# Swap by swap: a minibinder against a DUF1569 protein

The target is a DUF1569 domain-containing protein from Mucilaginibacter.

Target sequence: MLAVDVTDIDGVQQWLKKLTPVSLPLWGNMTAQQMVEHMINEVQYTNGVKTPIDIGLPPDFKEQKKLWVYTDEPIPRNVVLGQLPDKYTYPNLETAKWQLLVEIENFHQHHNVNPGIEILHGGFGMMTYNEWIKWHNKHFTHHFKQFGLIE

Starting minibinder, 92 residues: MSLAQEALEEAKRIIREEYGEDPDDFEKFFRYGKRENLVEGLKKLGVDVDSLEEGKDYLLVLAVREDDDPSDPSNVDVVVVLNVGDDDDLDW

Here is the predicted structure of the unmutated complex.
């Protein structure tokens, strides 16, 4: 699986350089800035900035974690999950890209200064830092493919 | 317009017109699945699940005011509940 590696911030930045305000998704209806802001929001639930919604877990959450976090199965294209941006928080795409890199660094810092902390994923249950790295890699890979940044 | 986009617009309308509040003050979330996978969450949020049909797929829009603690179920509103048919497009 070709994957984004969120521990390689320079690599993430290089892929984001290909994204412009007029970039169109290969599927779905997000603008480029909506995609970046969606990623910001999803990272913010894992770096101490935002508290995850806790409404209980589906009965099969352990099986879902095993499938999506511990295999190479790609995220399906026709799925809507999580927080969706319905307004722009940032003034332009370049500011949003910069903020995304900051949020990723904050994600790593949060877990470095709080070793052993687990953070809730609404579909997979409590997740460790390494499990979150795997999920963020897959989730970033999905949306970077959606916008043609990665093959 | 996909069903997901329609659900989001309906949630904004409800917040504006029925709550009398600015939709931009709320974070909005999607959940999707069969009734049996959503029922525990919906009960935790105080929603009467008896009207939902077993085996059917549902799309939910949840809302939390940006200043409220989302880990407290009393702060999470289920704003939209839609049955999802086989032909509906959920692309975002």

All structures and binding effects described here are computed, and none is measured.

## Round 1: Gln5 and Asp24

Engineered into the starting binder, the first parent, phenylalanine in place of Gln5 and glutamate in place of Asp24 preserve predicted binding. On the first helix, Phe5 keeps glutamine's contact with target Asn29 and adds Met30. In a loop, Glu24 escapes the like charge of target Asp86 and trades a backbone hydrogen bond with Lys87 for a salt bridge. These plausible gains bring no net benefit, and the parent stays.

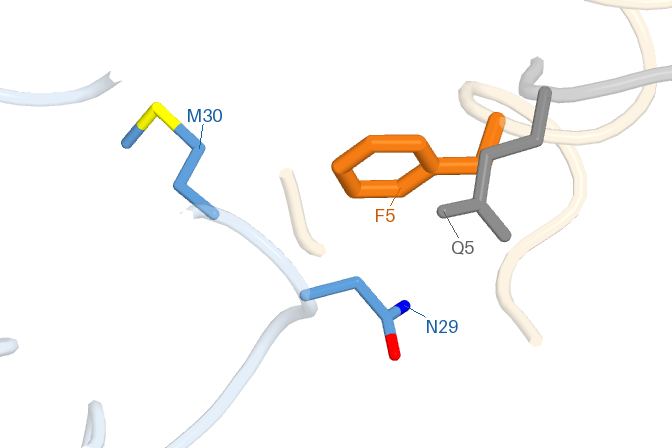
Phenylalanine in place of Gln5 near target Asn29 and Met30, with the old side chain gray, the new one orange and target residues blue. Dashes in these pictures mark polar contacts in a single prediction; the discussion ignores those that don't recur across predictions.

## Round 2: Ser71 and Asp89

For glutamate in place of Ser71 and glutamine in place of Asp89, the prediction is strongly affinity-reducing. Both original loop residues only graze the target, Ser71 at Thr51, Pro52 and Asp54, and Asp89 at Asn78. The variant cannot be placed reliably. Repulsion between Glu71 and target Asp54 is possible, but neither swap is isolated.

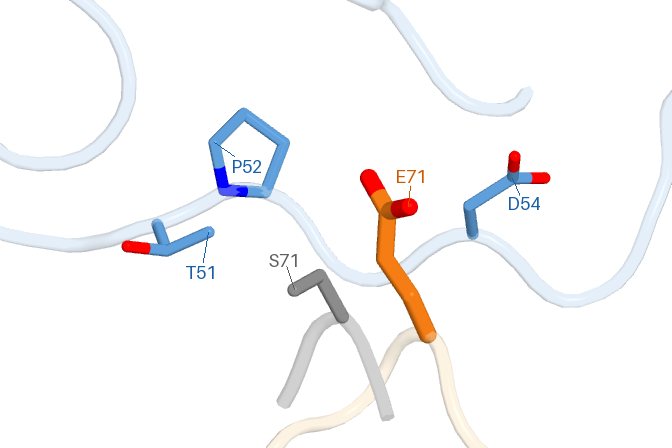
Glutamate in place of Ser71, with target Thr51, Pro52 and Asp54.

## Round 3: Glu40

Leucine in place of Glu40, when placed in the parent, leaves modelled binding about where it was. Neither side chain at this second-helix position engages the target consistently. A salt bridge appears between binder Lys12 and target Asp86, but the swap is not kept.

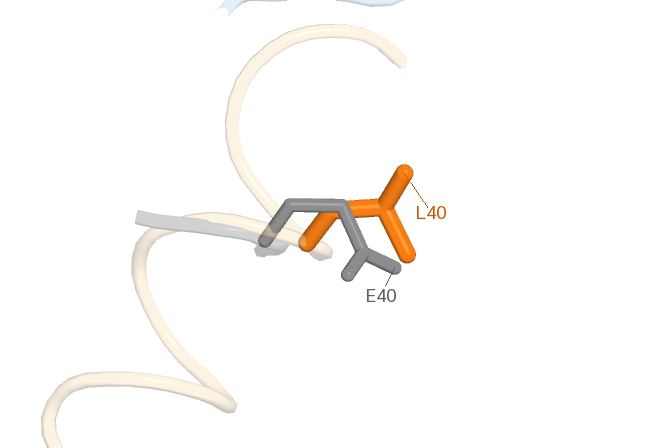
Leucine in place of Glu40, with no target residue near enough to draw.

## Round 4: Pro70

The binder carrying valine in place of Pro70 underperforms the parent in predicted binding. The loop proline rests against target Thr51, Pro52 and Ile53, whereas the valine variant has no dependable bound model. Valine is also nonpolar, so the missing feature may be the ring, which restrains the backbone and could hold this loop in shape.

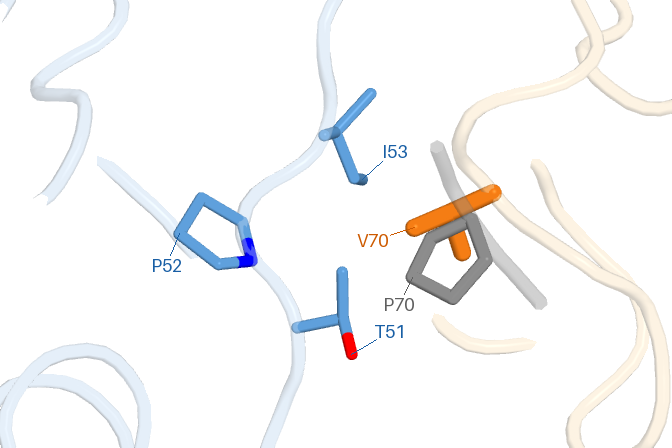
Valine in place of Pro70, with target Thr51, Pro52 and Ile53.

## Round 5: Ser71 and Asp91

Introduced together, arginine in place of Ser71 and glutamine in place of Asp91 loosen predicted binding. In the parent, Ser71 skims target Thr51, Pro52 and Asp54, and the tail residue Asp91 touches target Gly28. The variant's placement is uncertain. Both charges at position 71 have now accompanied losses, hinting that size matters more, although the second swap could be responsible each time.

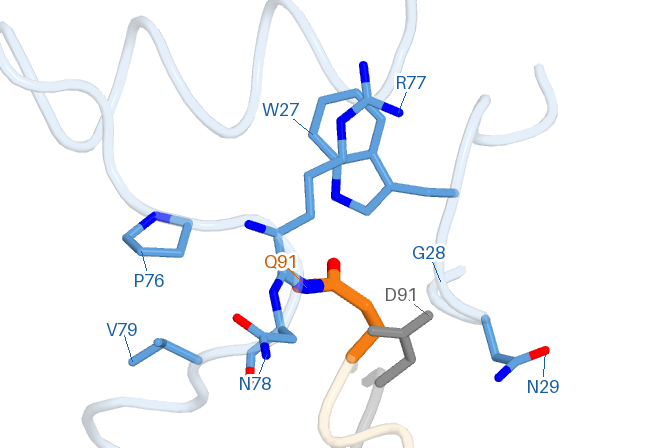
Glutamine in place of Asp91, with target Trp27, Gly28, Asn29 and Pro76 through Val79.

## Round 6: Asn37

Aspartate in place of Asn37 is computed to be sharply affinity-reducing. This second-helix asparagine only brushes target Pro58 and Pro59, yet without it no convincing complex emerges. The swap preserves size while removing a hydrogen-bond donor and adding negative charge, which may sit badly near target Asp60.

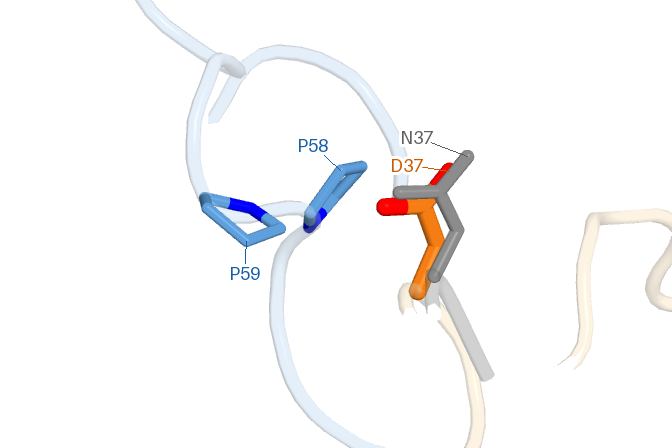
Aspartate in place of Asn37, with target Pro58 and Pro59.

## Round 7: Phe29 and Trp92

Serine in place of Phe29 and phenylalanine in place of Trp92, added to the parent, favorably shift predicted binding. On the first strand, Phe29 lies against target Tyr45, Ile53 and Gln83, while serine makes only glancing contact. At the C-terminus, Trp92 touches target Met30 and Leu84 and pairs backbones with Asn29. Phe92 instead meets Met30, His38 and Val80, and its backbone hydrogen-bonds to Gln146.

Elsewhere, binder Arg31 gains a hydrogen bond to the target's Ile53 backbone, and binder Asn37 gains one to Asp60. Smaller side chains may let the binder settle differently, though neither swap can be credited alone. Both enter the new parent.

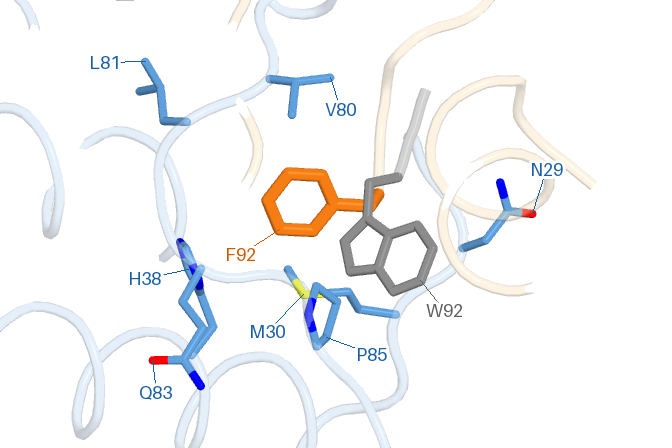
Phenylalanine in place of Trp92, with target Asn29, Met30, His38, Val80, Leu81, Gln83 and Pro85.

## Round 8: Gly41

With alanine in place of Gly41, the binder outperforms the parent in modelled binding. Glycine on the second helix scarcely reaches target Ile55, but alanine's methyl group sits against it. The swap probably fills a small nonpolar gap, and alanine also favors a helix more than glycine does. Ala41 is carried forward.

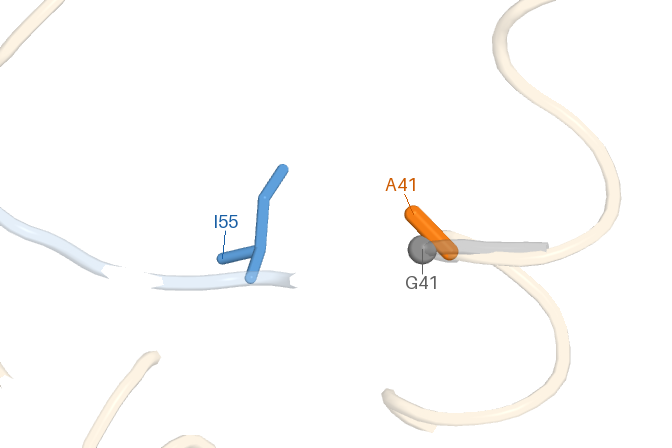
Alanine in place of Gly41, beside target Ile55.

## Round 9: Pro70 and Ser71

Built into the parent, leucine in place of Pro70 and glutamine in place of Ser71 greatly loosen predicted binding. Leu70 retains proline's contact with target Ile53 and backbone pairing with Asp54, but loses Thr51. Gln71 leans on Thr51 and Asp54 more than serine does, while binder Val76 lets go of target Ile53 and Ile55. As in round 4, losing the proline may reshape the loop, though glutamine could contribute.

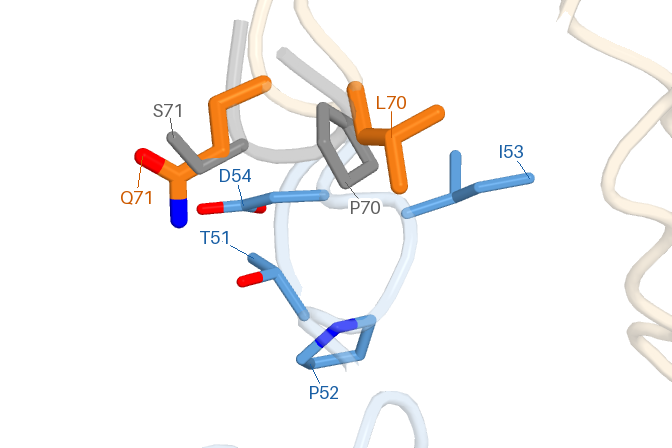
Leucine in place of Pro70 and glutamine in place of Ser71, with target Thr51 through Asp54.

## Round 10: Phe30 and Leu45

The forecast for leucine in place of Phe30 and isoleucine in place of Leu45 is heavily affinity-reducing. On the first strand, Leu30 keeps the backbone pairing with target Gly82 but exchanges Val80 for Leu81 and Leu84. On the second helix, Ile45 largely loses leucine's contact with target Ile55. Both swaps remain hydrophobic, suggesting that shape matters at one or both sites.

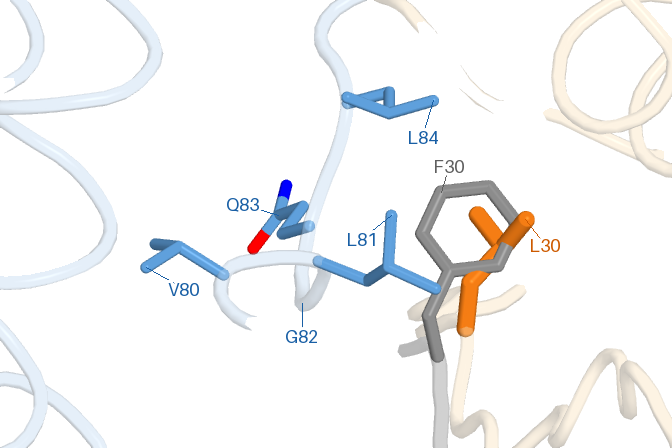
Leucine in place of Phe30, with target Val80 through Leu84.

## Round 11: Gln5 and Asp24

Phenylalanine in place of Gln5 and asparagine in place of Asp24, set into the parent, leave predicted binding essentially unmoved. Phe5 firms up glutamine's faint contacts with target Asn29 and Met30. Neutral Asn24 still touches target Lys87, but gives up both the salt bridge to it and the like-charge encounter with Asp86. Those effects may cancel, and neither swap is retained.

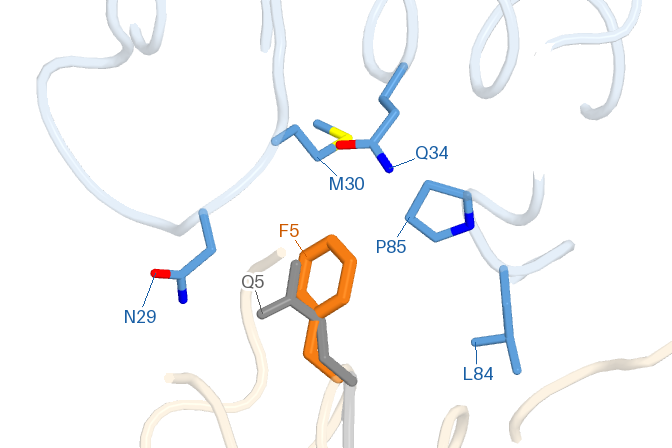
Phenylalanine in place of Gln5, with target Asn29, Met30, Gln34, Leu84 and Pro85.

## Round 12: Lys44 and Val76

The design bearing arginine in place of Lys44 and isoleucine in place of Val76 surpasses the parent in computed binding. On the second helix, Arg44 hydrogen-bonds to the backbone of target Ile55, as lysine does. In its loop, Ile76 keeps valine's partners, target Ile53 and Ile55, and binder Arg31 now also rests against Ile55. A snugger fit around that residue is plausible, but these similar contacts cannot apportion the gain. Both swaps join the parent.

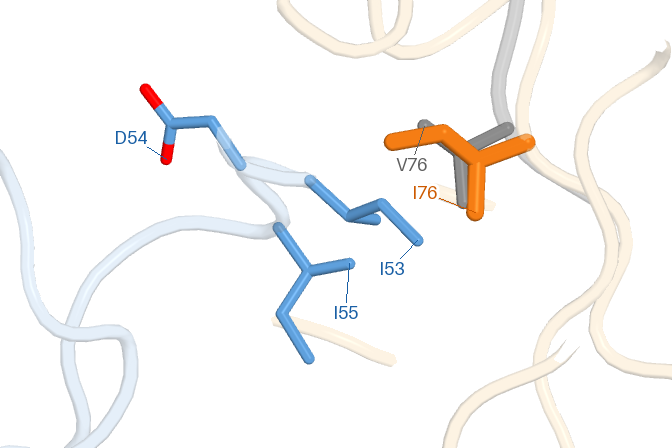
Isoleucine in place of Val76, with target Ile53, Asp54 and Ile55.

## Round 13: Phe92

Engineered back into the parent, tryptophan in place of Phe92 preserves predicted binding. The larger ring keeps target Met30, His38, Leu84 and Pro85 and trades Val80 for Gln83, while the backbone bond to Gln146 survives. This tolerance suggests that Ser29 drives the gain in round 7, although the parent has changed since then. Phe92 stays.

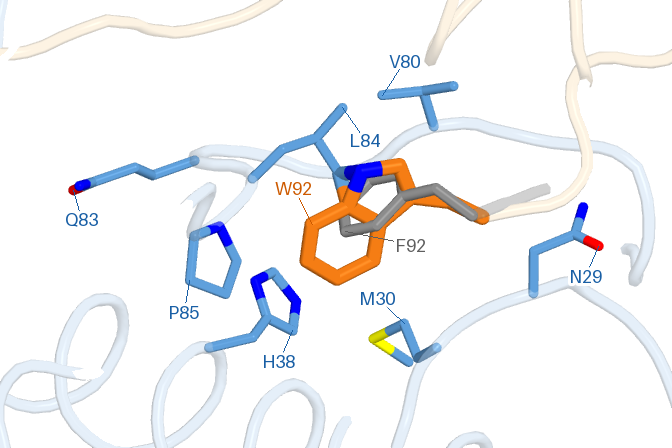
Tryptophan in place of Phe92, with target Asn29, Met30, His38, Val80, Gln83, Leu84 and Pro85.

## Round 14: Phe30

Aspartate in place of Phe30 registers as severely affinity-reducing in the prediction. Phenylalanine covers target Val80 and Leu84 while its backbone pairs with Gly82, and the aspartate variant finds no reliable binding position. Removing the ring and putting a charge against this nonpolar patch are both likely to be costly.

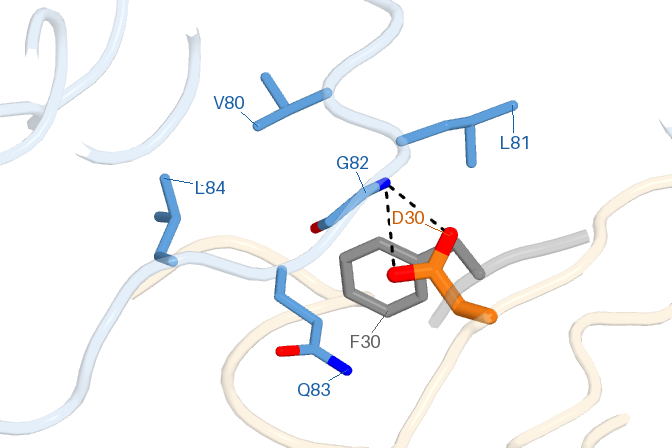
Aspartate in place of Phe30, with target Val80 through Leu84.

## Round 15: Asp68 and Asn83

Glutamate in place of Asp68 and phenylalanine in place of Asn83, combined in the parent, leave expected binding much as it was. These binder positions, in a loop and on the third strand respectively, make no lasting contact with the target before or after. The parent is unchanged.

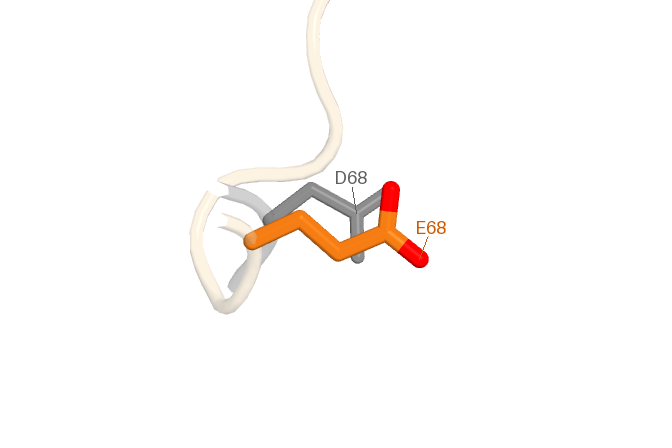
Glutamate in place of Asp68, with no target residue within drawing range.

## Round 16: Phe30 and Arg31

Carrying methionine in place of Phe30 and threonine in place of Arg31, the binder trails the parent in predicted binding. Met30 reaches target Val80 but loses Leu84 and the backbone pairing with Gly82. Its shorter strand neighbor, Thr31, loses the hydrogen bond to target Ile53 and hardly reaches Ile55. Either swap could be responsible, though every replacement of Phe30 has accompanied a loss, consistent with a preference for its broad ring.

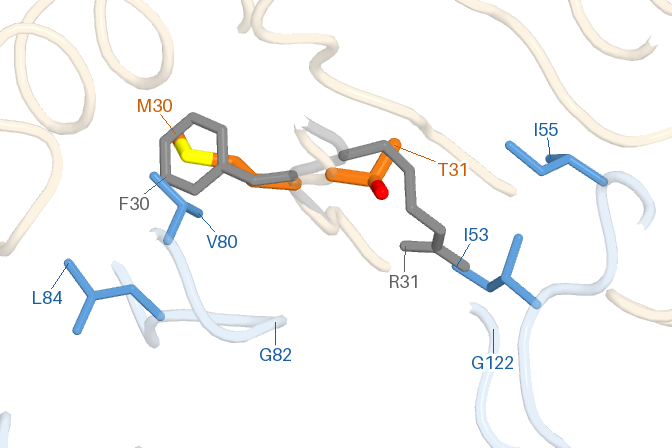
Methionine in place of Phe30 and threonine in place of Arg31, with target Ile53, Ile55, Val80, Gly82, Leu84 and Gly122.

## Round 17: Lys12 and Phe92

Installed together, tyrosine in place of Lys12 and tyrosine in place of Phe92 maintain modelled binding. On the first helix, Tyr12 turns a marginal contact with target Asp86 into packing and a hydrogen bond. Tyr92 keeps target Met30 and Leu84 but loses His38, Val80, Pro85 and its backbone hydrogen bonds. One swap may offset the other, and neither is adopted.

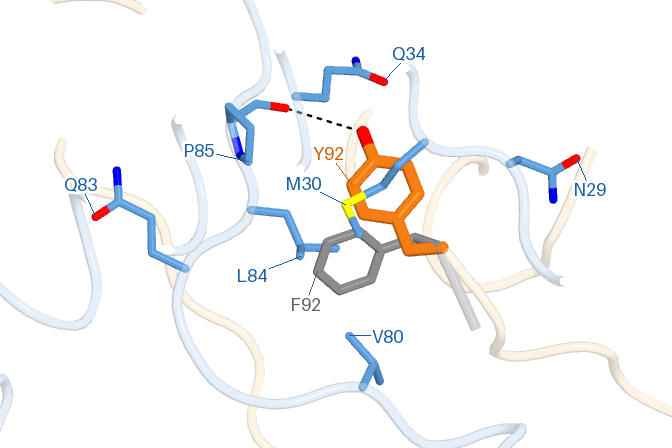
Tyrosine in place of Phe92, with target Asn29, Met30, Gln34, Val80, Gln83, Leu84 and Pro85.

## Round 18: Asp77

Glutamate in place of Asp77 is predicted to be affinity-neutral. This third-strand position follows binder Ile76 but has no persistent target contact with either side chain. Lengthening it while keeping its charge offers no evident advantage, so the parent stays.

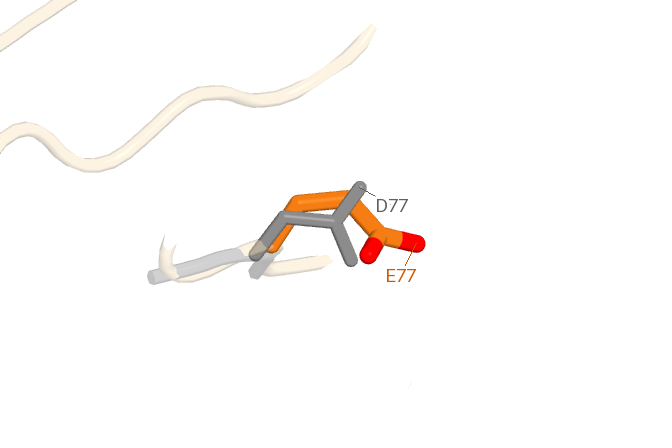
Glutamate in place of Asp77, with no target residue close enough to show.

## The final design

The best design is the parent from round 12, carrying Ser29, Ala41, Arg44, Ile76 and Phe92. Its predicted binding is far better than that of the start, and its interface is modelled with confidence.

Final sequence: MSLAQEALEEAKRIIREEYGEDPDDFEKSFRYGKRENLVEALKRLGVDVDSLEEGKDYLLVLAVREDDDPSDPSNIDVVVVLNVGDDDDLDF

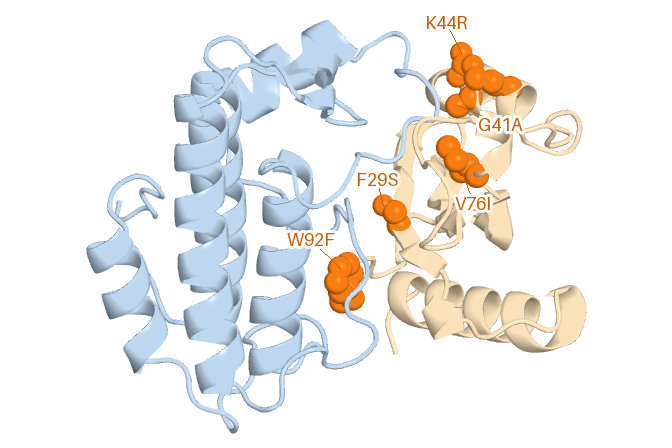
The whole final complex, with the target pale blue, the binder pale orange and side chains that differ from the start as orange spheres.

## What this target wants

The predictions favor a close nonpolar fit around the target loop bearing Ile53 and Ile55. Binder Ala41, Leu45, Leu62, Val64 and Ile76 supply it, with the small methyl group at position 41 giving the only isolated gain. Long donors, Arg31 and Arg44, reach that loop's backbone. Alongside them, the models favor rigid Pro70 and, less certainly, small Ser71.

At target Val80, Gly82 and Leu84, they favor Phe30 for ring contact and backbone pairing, with little Ser29 beside it. Near target Met30 and His38, either phenylalanine or tryptophan serves at binder position 92.

Among the polar contacts, the predictions favor neutral Asn37 facing target Asp60. The final model also pairs binder Glu27, Lys28 and Asp91 with target Lys50, Asp86 and Arg77, respectively, though these salt bridges are not tested individually.

The computed results argue against aspartate at binder positions 30 and 37 and against replacing Pro70, and they counsel caution with longer side chains at 71. The swaps tried at 5, 12 and 24, or away from the interface, bring no net predicted gain, even where they add contacts.